Mutating a nanobody against an SCP-2 sterol transfer family protein

The target is an SCP-2 sterol transfer family protein: MLNLFGNDWMSKYKDEWNKDPYLAKKLNEIKFTSTIGYGFPDEPRPRACIVIKNGYVVEAGNYTGQPLNWDLRAKQTHWEEWINREVSSTGLGLAWSTGKLKFIKGDYKEMIKSPAMSSPFIKSFSAMSRIS

The starting nanobody, numbered sequentially rather than by an antibody scheme: QVQLVESGGGLVQPGGSLRLSCAASGFTFSESIMSWVRQAPGEGFEWVSSIFPGGITIDGDSAKGRFTTSRDDAKNTLYLQMSNLQPEDTGVYYCATGPFFFFPDPDASWGQGTQVTVSS

Predicted structure:
């Protein structure tokens, strides 16, 4: 069992992201370039991040101070719940609205108004559910 | 079983107003995200708005400034107050479970729709 957001876990997340045509390839079509942090709500910094260039993850691992566009925090029990079953668009929306998933950086409302971003964003959580 | 029943549609002149209702049953309405979706004749579905538990709303471009989405959790009812209606607003209006049309939950439920016709 891989430690959540550990280097080995993040390496597998990169692989799942990059092989998913509904995630990496779709984001490549809009040349999406961003850095996303992942962590827990009671910590000053995220545990890990991914660096995305033109839709594909080019770096994944420990957070070492990279400038972030997105910074996503949830309790470990909530991350584990989403990893054990694929999160739906309804589930993600409820997680945001009830505070289970916190956006320290990035704006959920603006993301869901953009079909080019919202579908891959939800698929990024689906990629987590495939890591075992 | 989930049931969604829209009502309040009708014929209205340009500039007029309508209030649509959606009566819900068979699920915990107060904990659900609800949406309004519309379909003009010969067109695809267009997301109008979504409302979250606690009353937070997110409006699509067509609704901004003219339509107000609300919910009454005690009555299990979703509302759409439409104002300054124009012929382009003509269509069938559906309520649905879930956050927005583009990425529906596979288990999303839809009502039968209510017709809104804006014509002089």
């Amino acid at each position: 069992m891989l430690n959540l957001f550990g280097n080995d876990w993040m390496s597998k997340y990169k692989d799942e992201w990059n092989k998913d045509p509904y995630l990496a390839k779709k984001l490549n079509e809009i040349k999406f370039t961003s850095t996303i942090g992942y962590g827990f709500p009671d910590e000053p910094r995220p545990r890990a991040c991914i660096v995305i260039k033109n839709g594909y993850v080019v770096e994944a691992g420990n957070y070492t101070g990279q400038p972030l566009n997105w910074d996503l925090r949830a309790k470990q029990t909530h991350w584990e719940e989403w990893i054990n079953r694929e999160v739906s668009s309804t589930g993600l929306g409820l997680a945001w609205s009830t505070g289970k998933l916190k956006f320290i950086k990035g704006d959920y409302k603006e993301m869901i108004k953009s079909p080019a971003m919202s579908s891959p964003f939800i698929k990024s959580f689906s990629a987590m559910s495939r890591i075992s | 079983q989930v049931q969604l029943v829209e009502s309040g549609g009708g014929l209205v002149q340009p500039g007029g107003s309508l209030r649509l209702s959606c009566a819900a049953s068979g699920f915990t309405f107060s904990e659900s995200i609800m949406s309004w979706v519309r379909q003009a004749p010969g067109e695809g579905f267009e997301w109008v708005s979504s409302i979250f538990p606690g009353g937070i709303t997110i409006d699509g471009d067509s609704a901004k400034g003219r339509f107000t989405t609300s919910r009454d959790d005690a009555k299990n009812t979703l509302y759409l107050q439409m104002s300054n209606l124009q012929p382009e607003d003509t269509g069938v209006y559906y309520c649905a479970t879930g956050p927005f049309f583009f990425f529906p939950d596979p288990d999303a439920s839809w009502g039968q729709g209510t017709q809104v016709t804006v014509s002089s």

Nothing here is measured in a lab: every structure and outcome is a computed prediction.

The binder's Phe100, in CDR3, has no consistent contact with the target. Where does the Phe100Leu mutant land relative to the starting design?

Result: On par, by prediction, so the starting design stays. Leu100 also finds no lasting partner, although binder Ile58 picks up the target's Trp96 and Tyr108.

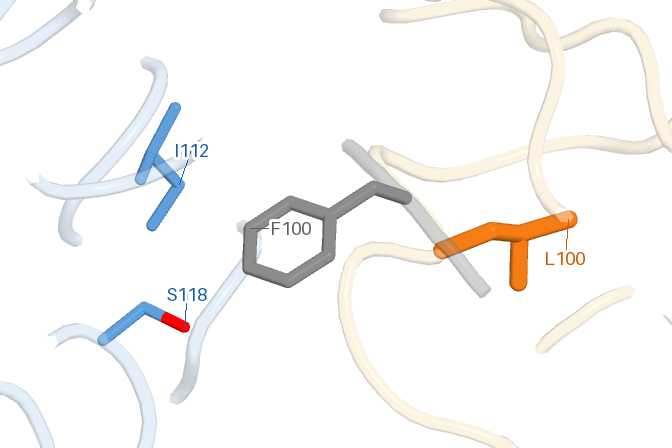
Phe100Leu, with the old side chain gray, the new one orange, and target residues Ile112 and Ser118 blue. Throughout, dashed lines are the polar contacts of just the one model drawn; only those that persist from model to model count as bonds in the text.

Ile58, in CDR2, rests against the target's Lys109, Ile112 and Lys113. Does Ile58Asp improve the fit?

Result: No, predicted binding worsens sharply, and no reliable pose emerges. Although aspartate could pair with lysine, this patch probably needs a hydrophobic partner for the target's isoleucine and the lysines' hydrocarbon stems.

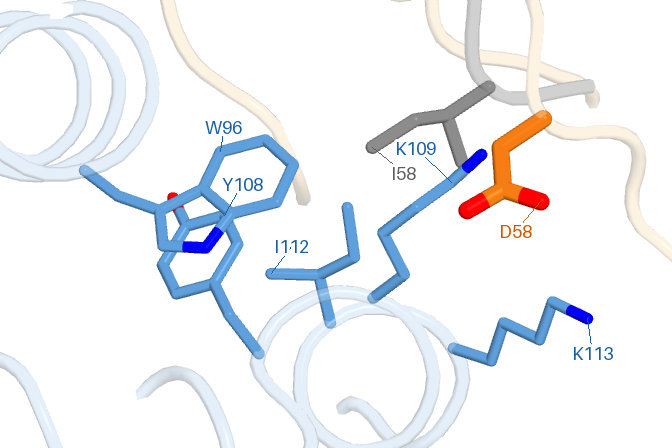
Ile58Asp beside target Trp96, Tyr108, Lys109, Ile112 and Lys113.

Phe102, in CDR3, touches the target's Pro115. Is Phe102Pro likely to gain or lose affinity?

Result: Likely to gain, and it becomes the best design so far. Pro102 sits against target Ser118 and Ile122, while binder Ile58 trades target Ile112 for Tyr108. The compact, rigid ring may settle the loop against this helical surface.

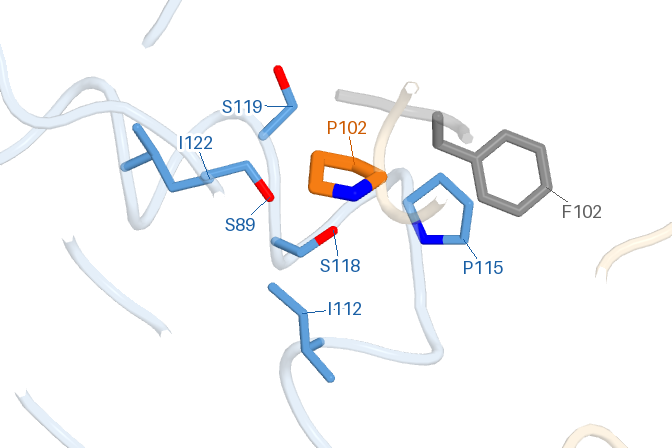
Phe102Pro with target residues including Pro115, Ser118 and Ile122.

With Pro102 in place, binder Phe100 still lacks a regular target partner. How does Phe100Leu fare against the best design so far?

Result: It fares worse in the prediction. Leu100 makes no lasting contact either, so the contacts do not explain the loss. A mutation that is neutral in one design can be costly in another.

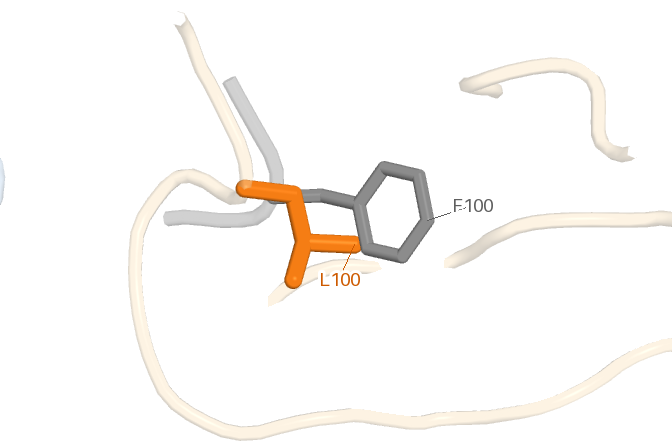
Phe100Leu, with no target residue near enough to draw.

Phe52, in CDR2, lies against the target's Gly93, Trp96, Ser97 and Tyr108. What happens to binding with Phe52Val?

Result: Predicted binding deteriorates greatly, and the binder cannot be placed with confidence. Valine probably cannot replace a broad ring that covers the glycine and meets aromatic neighbors.

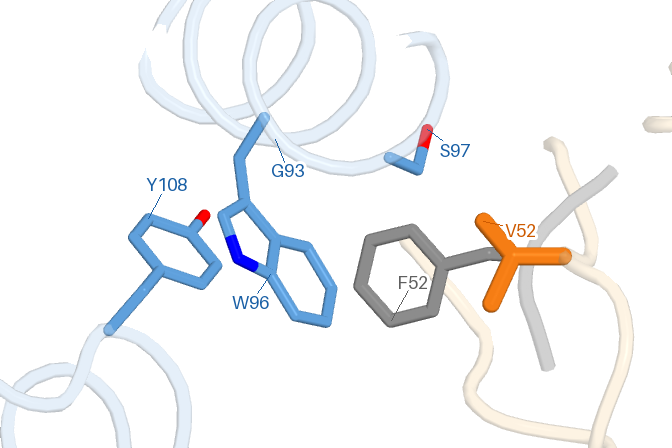
Phe52Val beside target Gly93, Trp96, Ser97 and Tyr108.

Pro53, in CDR2, contacts the target's Leu94. Where does Pro53His land relative to the best design so far?

Result: Far below it, with no dependable predicted pose. Histidine is larger and more polar, and may spoil both the hydrophobic contact and the loop's shape.

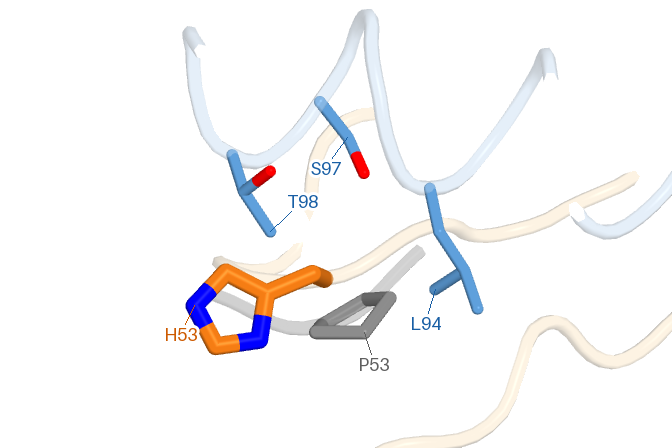
Pro53His near target Leu94, Ser97 and Thr98.

Binder Ile58 now touches the target's Trp96, Tyr108, Lys109 and Lys113. Does Ile58Leu improve complementarity?

Result: No, modelled binding worsens. Of those partners, Leu58 keeps only Lys109. Hydrophobicity alone seems insufficient, and isoleucine's branching probably fits this surface better.

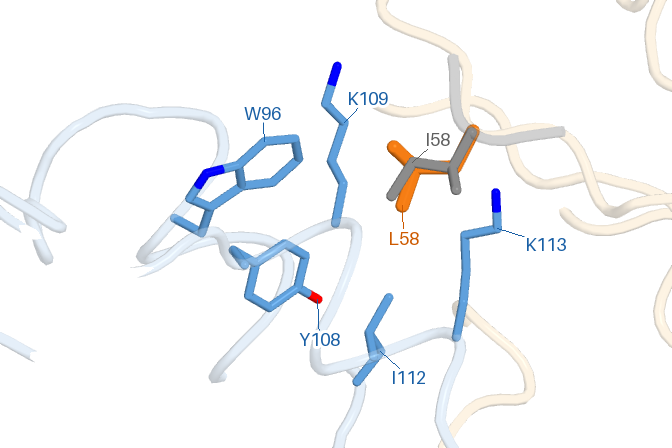
Ile58Leu with target Trp96, Tyr108, Lys109, Ile112 and Lys113.

Phe52Leu replaces the binder ring facing target Gly93, Trp96, Ser97 and Tyr108. Is this mutant likely to gain or lose affinity?

Result: It is predicted to lose a great deal, and its placement is uncertain. Leucine reaches farther than valine, but it too lacks the flat aromatic face that this site appears to need.

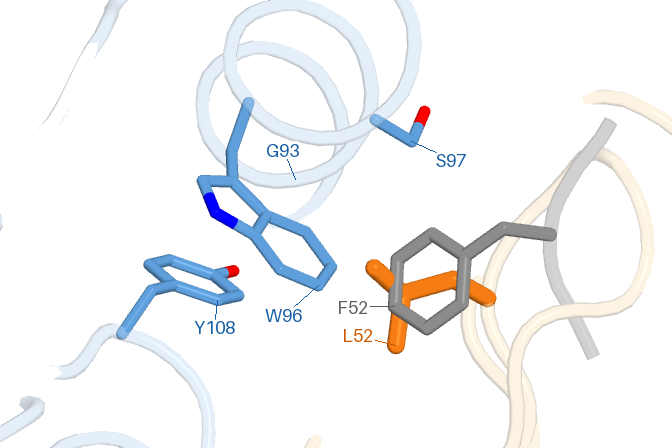
Phe52Leu with target Gly93, Trp96, Ser97 and Tyr108.

Binder Pro102 meets the target's Ser118 and Ile122. How does Pro102Leu compare with the best design so far?

Result: It is predicted to fare worse. Leu102 keeps both partners, but binder Asp105 loses its hydrogen bond to target Thr90, and binder Ile58 exchanges target Lys113 for Ile112. Proline's advantage over both leucine and phenylalanine may lie in restraining the backbone.

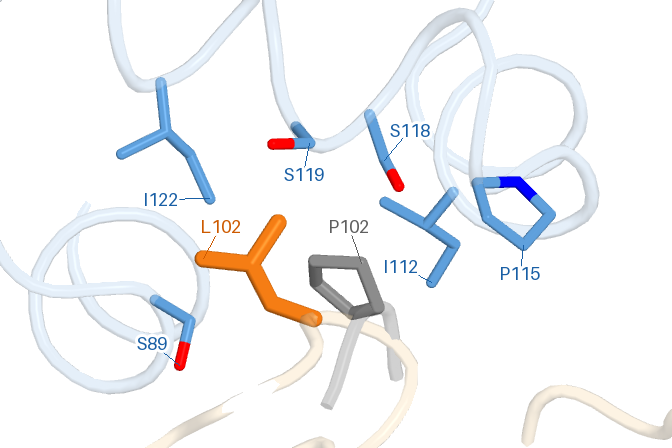
Pro102Leu with target residues including Pro115, Ser118 and Ile122.

Asp105, in CDR3, forms a hydrogen bond with the target's Thr90. What happens when the binder carries Asp105Lys?

Result: Computed binding deteriorates severely. Lys105 only grazes target Ser89 and Thr90. The binder's Ile33 and Pro102 lose target Thr90 and Ser118, respectively, and its Lys64 comes near the like charge of target Lys113. Removing the hydrogen bond acceptor may let the whole binder shift.

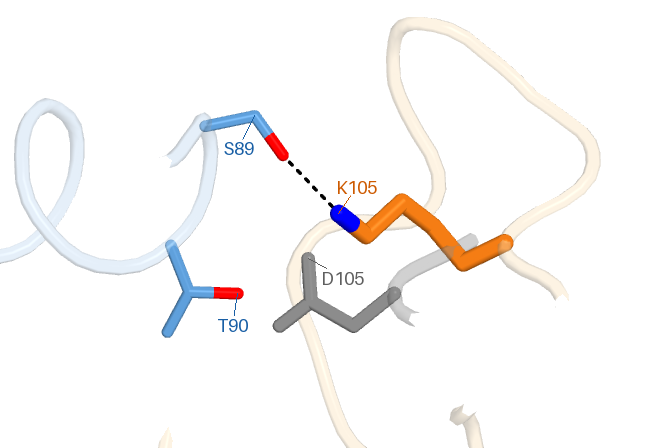
Asp105Lys beside target Ser89 and Thr90.

Asp105Tyr replaces the same binder aspartate, the partner of target Thr90. Where does this mutant land relative to the best design so far?

Result: Below it, by prediction. Tyr105 leans on target Ser89 without the hydrogen bond. Binder Pro102 parts from target Ser118 and Ile122, and binder Ile58 from target Lys113. A short carboxylate seems to suit this spot better than either longer side chain.

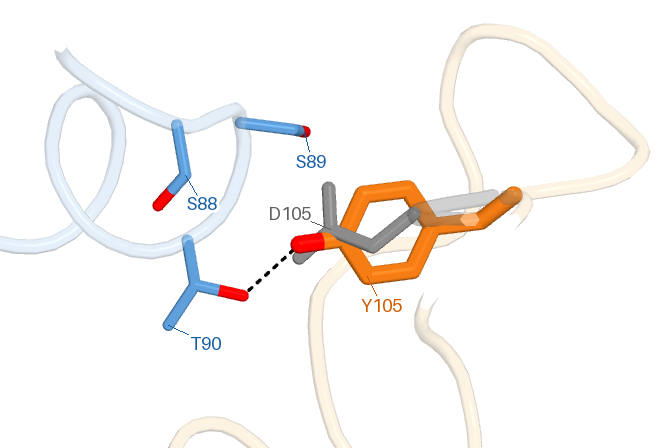
Asp105Tyr near target Ser88, Ser89 and Thr90, with the old binder laid onto the new pose.

Ile33, in CDR1, nestles against the target's Thr90, Gly93 and Leu94. Does Ile33Val improve the fit?

Result: No, predicted binding is far worse, with no convincing pose. Valine is just one carbon smaller, which suggests that isoleucine's full reach is needed to fill the space beside the helix.

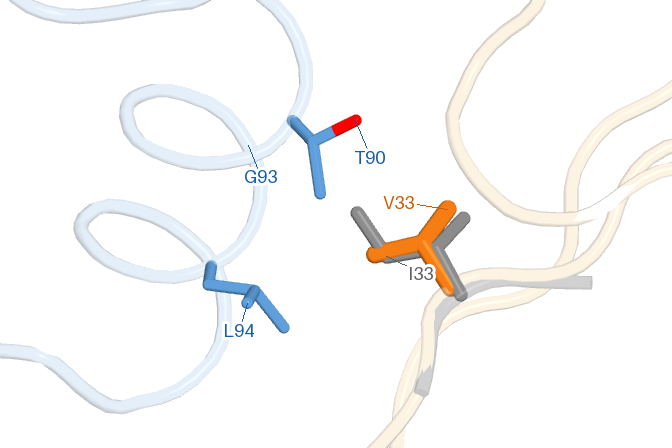
Ile33Val beside target Thr90, Gly93 and Leu94.

The binder's Gly98, in CDR3, only brushes target Thr90. Is Gly98His likely to gain or lose affinity?

Result: It is expected to lose affinity, even though His98 forms a hydrogen bond with that threonine. The contacts do not explain this, though the loop may need glycine's flexibility or small size.

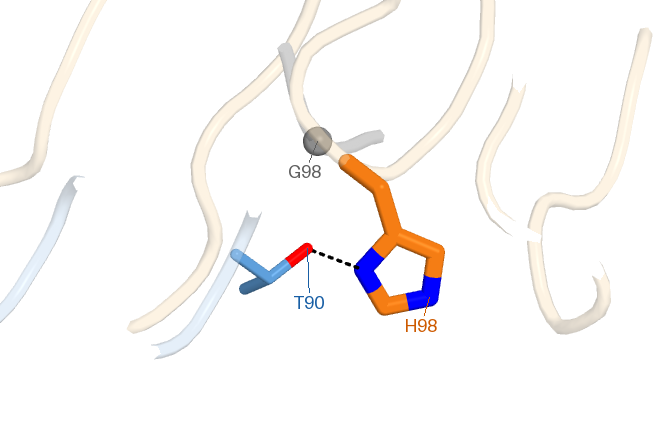
Gly98His next to target Thr90.

Ile58Thr alters the binder residue lying against target Trp96, Tyr108, Lys109 and Lys113. How does this mutant fare?

Result: Far worse than the best design so far, with no trustworthy predicted pose. Threonine branches like isoleucine but is shorter and polar. Together with aspartate and leucine, it suggests that hydrophobic bulk matters most here and exact shape comes next.

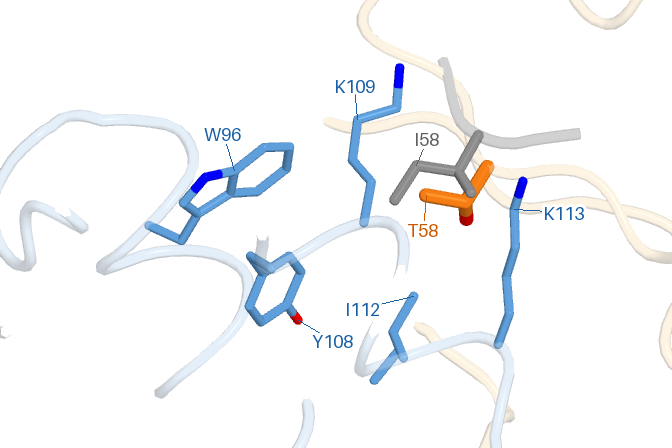
Ile58Thr near target Trp96, Tyr108, Lys109, Ile112 and Lys113.

Binder Phe52 still spans target Gly93, Trp96, Ser97 and Tyr108. What happens to binding with Phe52Ile?

Result: Modelled binding deteriorates steeply, leaving the pose unresolved. Valine, leucine and isoleucine all fall far short, which points to a need for the ring itself.

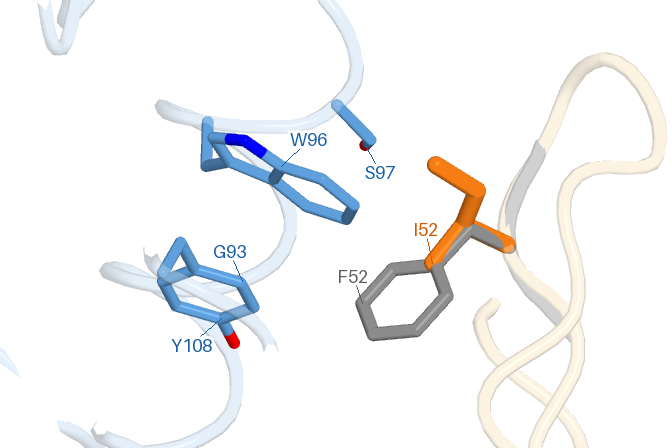
Phe52Ile laid onto the earlier design's pose, with target Gly93, Trp96, Ser97 and Tyr108.

Asp59, in CDR2, makes a backbone hydrogen bond with the target's Lys113. Where does Asp59Leu land relative to the best design so far?

Result: Below it in the prediction. Leu59 loses the bond and scarcely reaches the lysine. Aspartate may help position the backbone, or attract the lysine through its opposite charge.

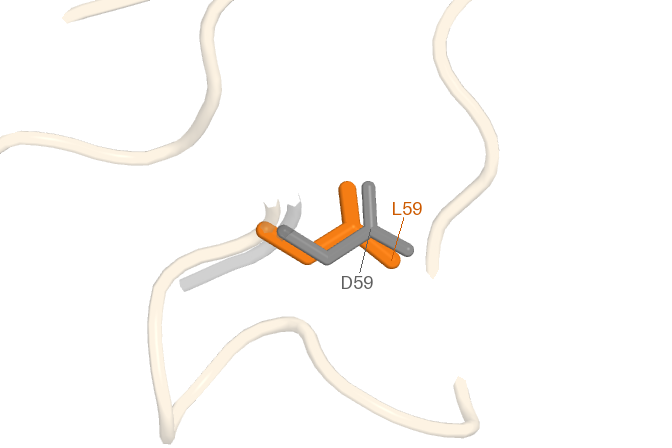
Asp59Leu, with no target residue close enough to show.

Ile56, in CDR2, rests on the target's Trp96. Does Ile56Leu improve complementarity?

Result: No, predicted binding worsens greatly. Leu56 still meets the tryptophan, while binder Ile58 loses target Lys113. Altered branching may disturb the loop, but these contacts hardly account for so large a drop.

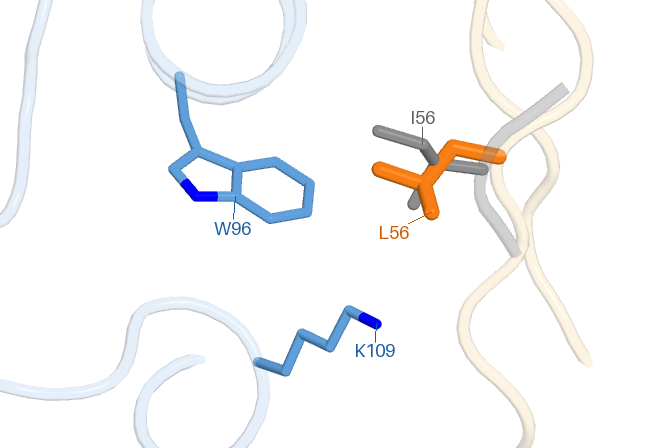
Ile56Leu beside target Trp96 and Lys109.

Pro99, in CDR3, touches the target's Ser89 and Thr90. Is Pro99Leu likely to gain or lose affinity?

Result: It is predicted to gain, and becomes the best design so far. Leu99 presses against target Thr90 and forms a backbone hydrogen bond with it, while binder Ile58 regains target Ile112 and releases Tyr108. Replacing proline frees a backbone NH and loosens the chain, either of which could allow the new bond.

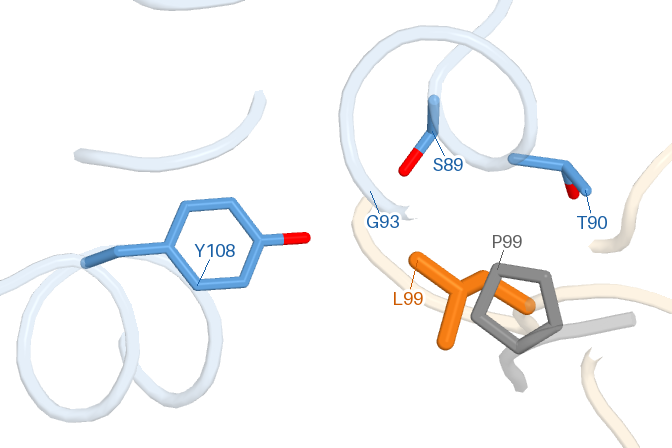
Pro99Leu with target Ser89, Thr90, Gly93 and Tyr108.

The best design overall carries Pro99Leu + Phe102Pro. It is predicted to be far better than the start, with moderate confidence in its modelled interface.

Its sequence is: QVQLVESGGGLVQPGGSLRLSCAASGFTFSESIMSWVRQAPGEGFEWVSSIFPGGITIDGDSAKGRFTTSRDDAKNTLYLQMSNLQPEDTGVYYCATGLFFPFPDPDASWGQGTQVTVSS

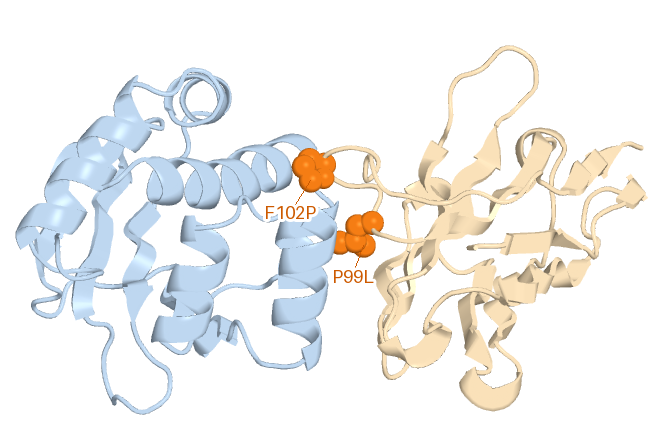
The final complex, with the target pale blue, the binder pale orange and the Pro99Leu + Phe102Pro side chains as orange spheres.

The predictions favor a binder that lays closely fitting hydrophobic side chains on the target's helices. In CDR1, that means isoleucine at 33 against target Thr90, Gly93 and Leu94. In CDR2, it means an aromatic ring at 52 across target Gly93, Trp96, Ser97 and Tyr108, proline at 53 on target Leu94, isoleucine at 56 on target Trp96, and isoleucine at 58 against target Lys109, Ile112 and Lys113. Aspartate is preferred to leucine at 59.

In CDR3, they favor glycine at 98, leucine at 99 and aspartate at 105, the latter two hydrogen bonded to target Thr90, along with proline at 102 against target Ser118, Ser119 and Ile122. Binder Thr57 and Phe101 add backbone hydrogen bonds to target Lys109 and Ser89, respectively, though neither position is tested. The changes to avoid in the binder are polar residues at 58, aliphatic ones at 52, histidine at 53 or 98, leucine at 100 alongside Pro102, and lysine or tyrosine at 105. Even conservative replacements of the interface isoleucines are predicted to weaken binding.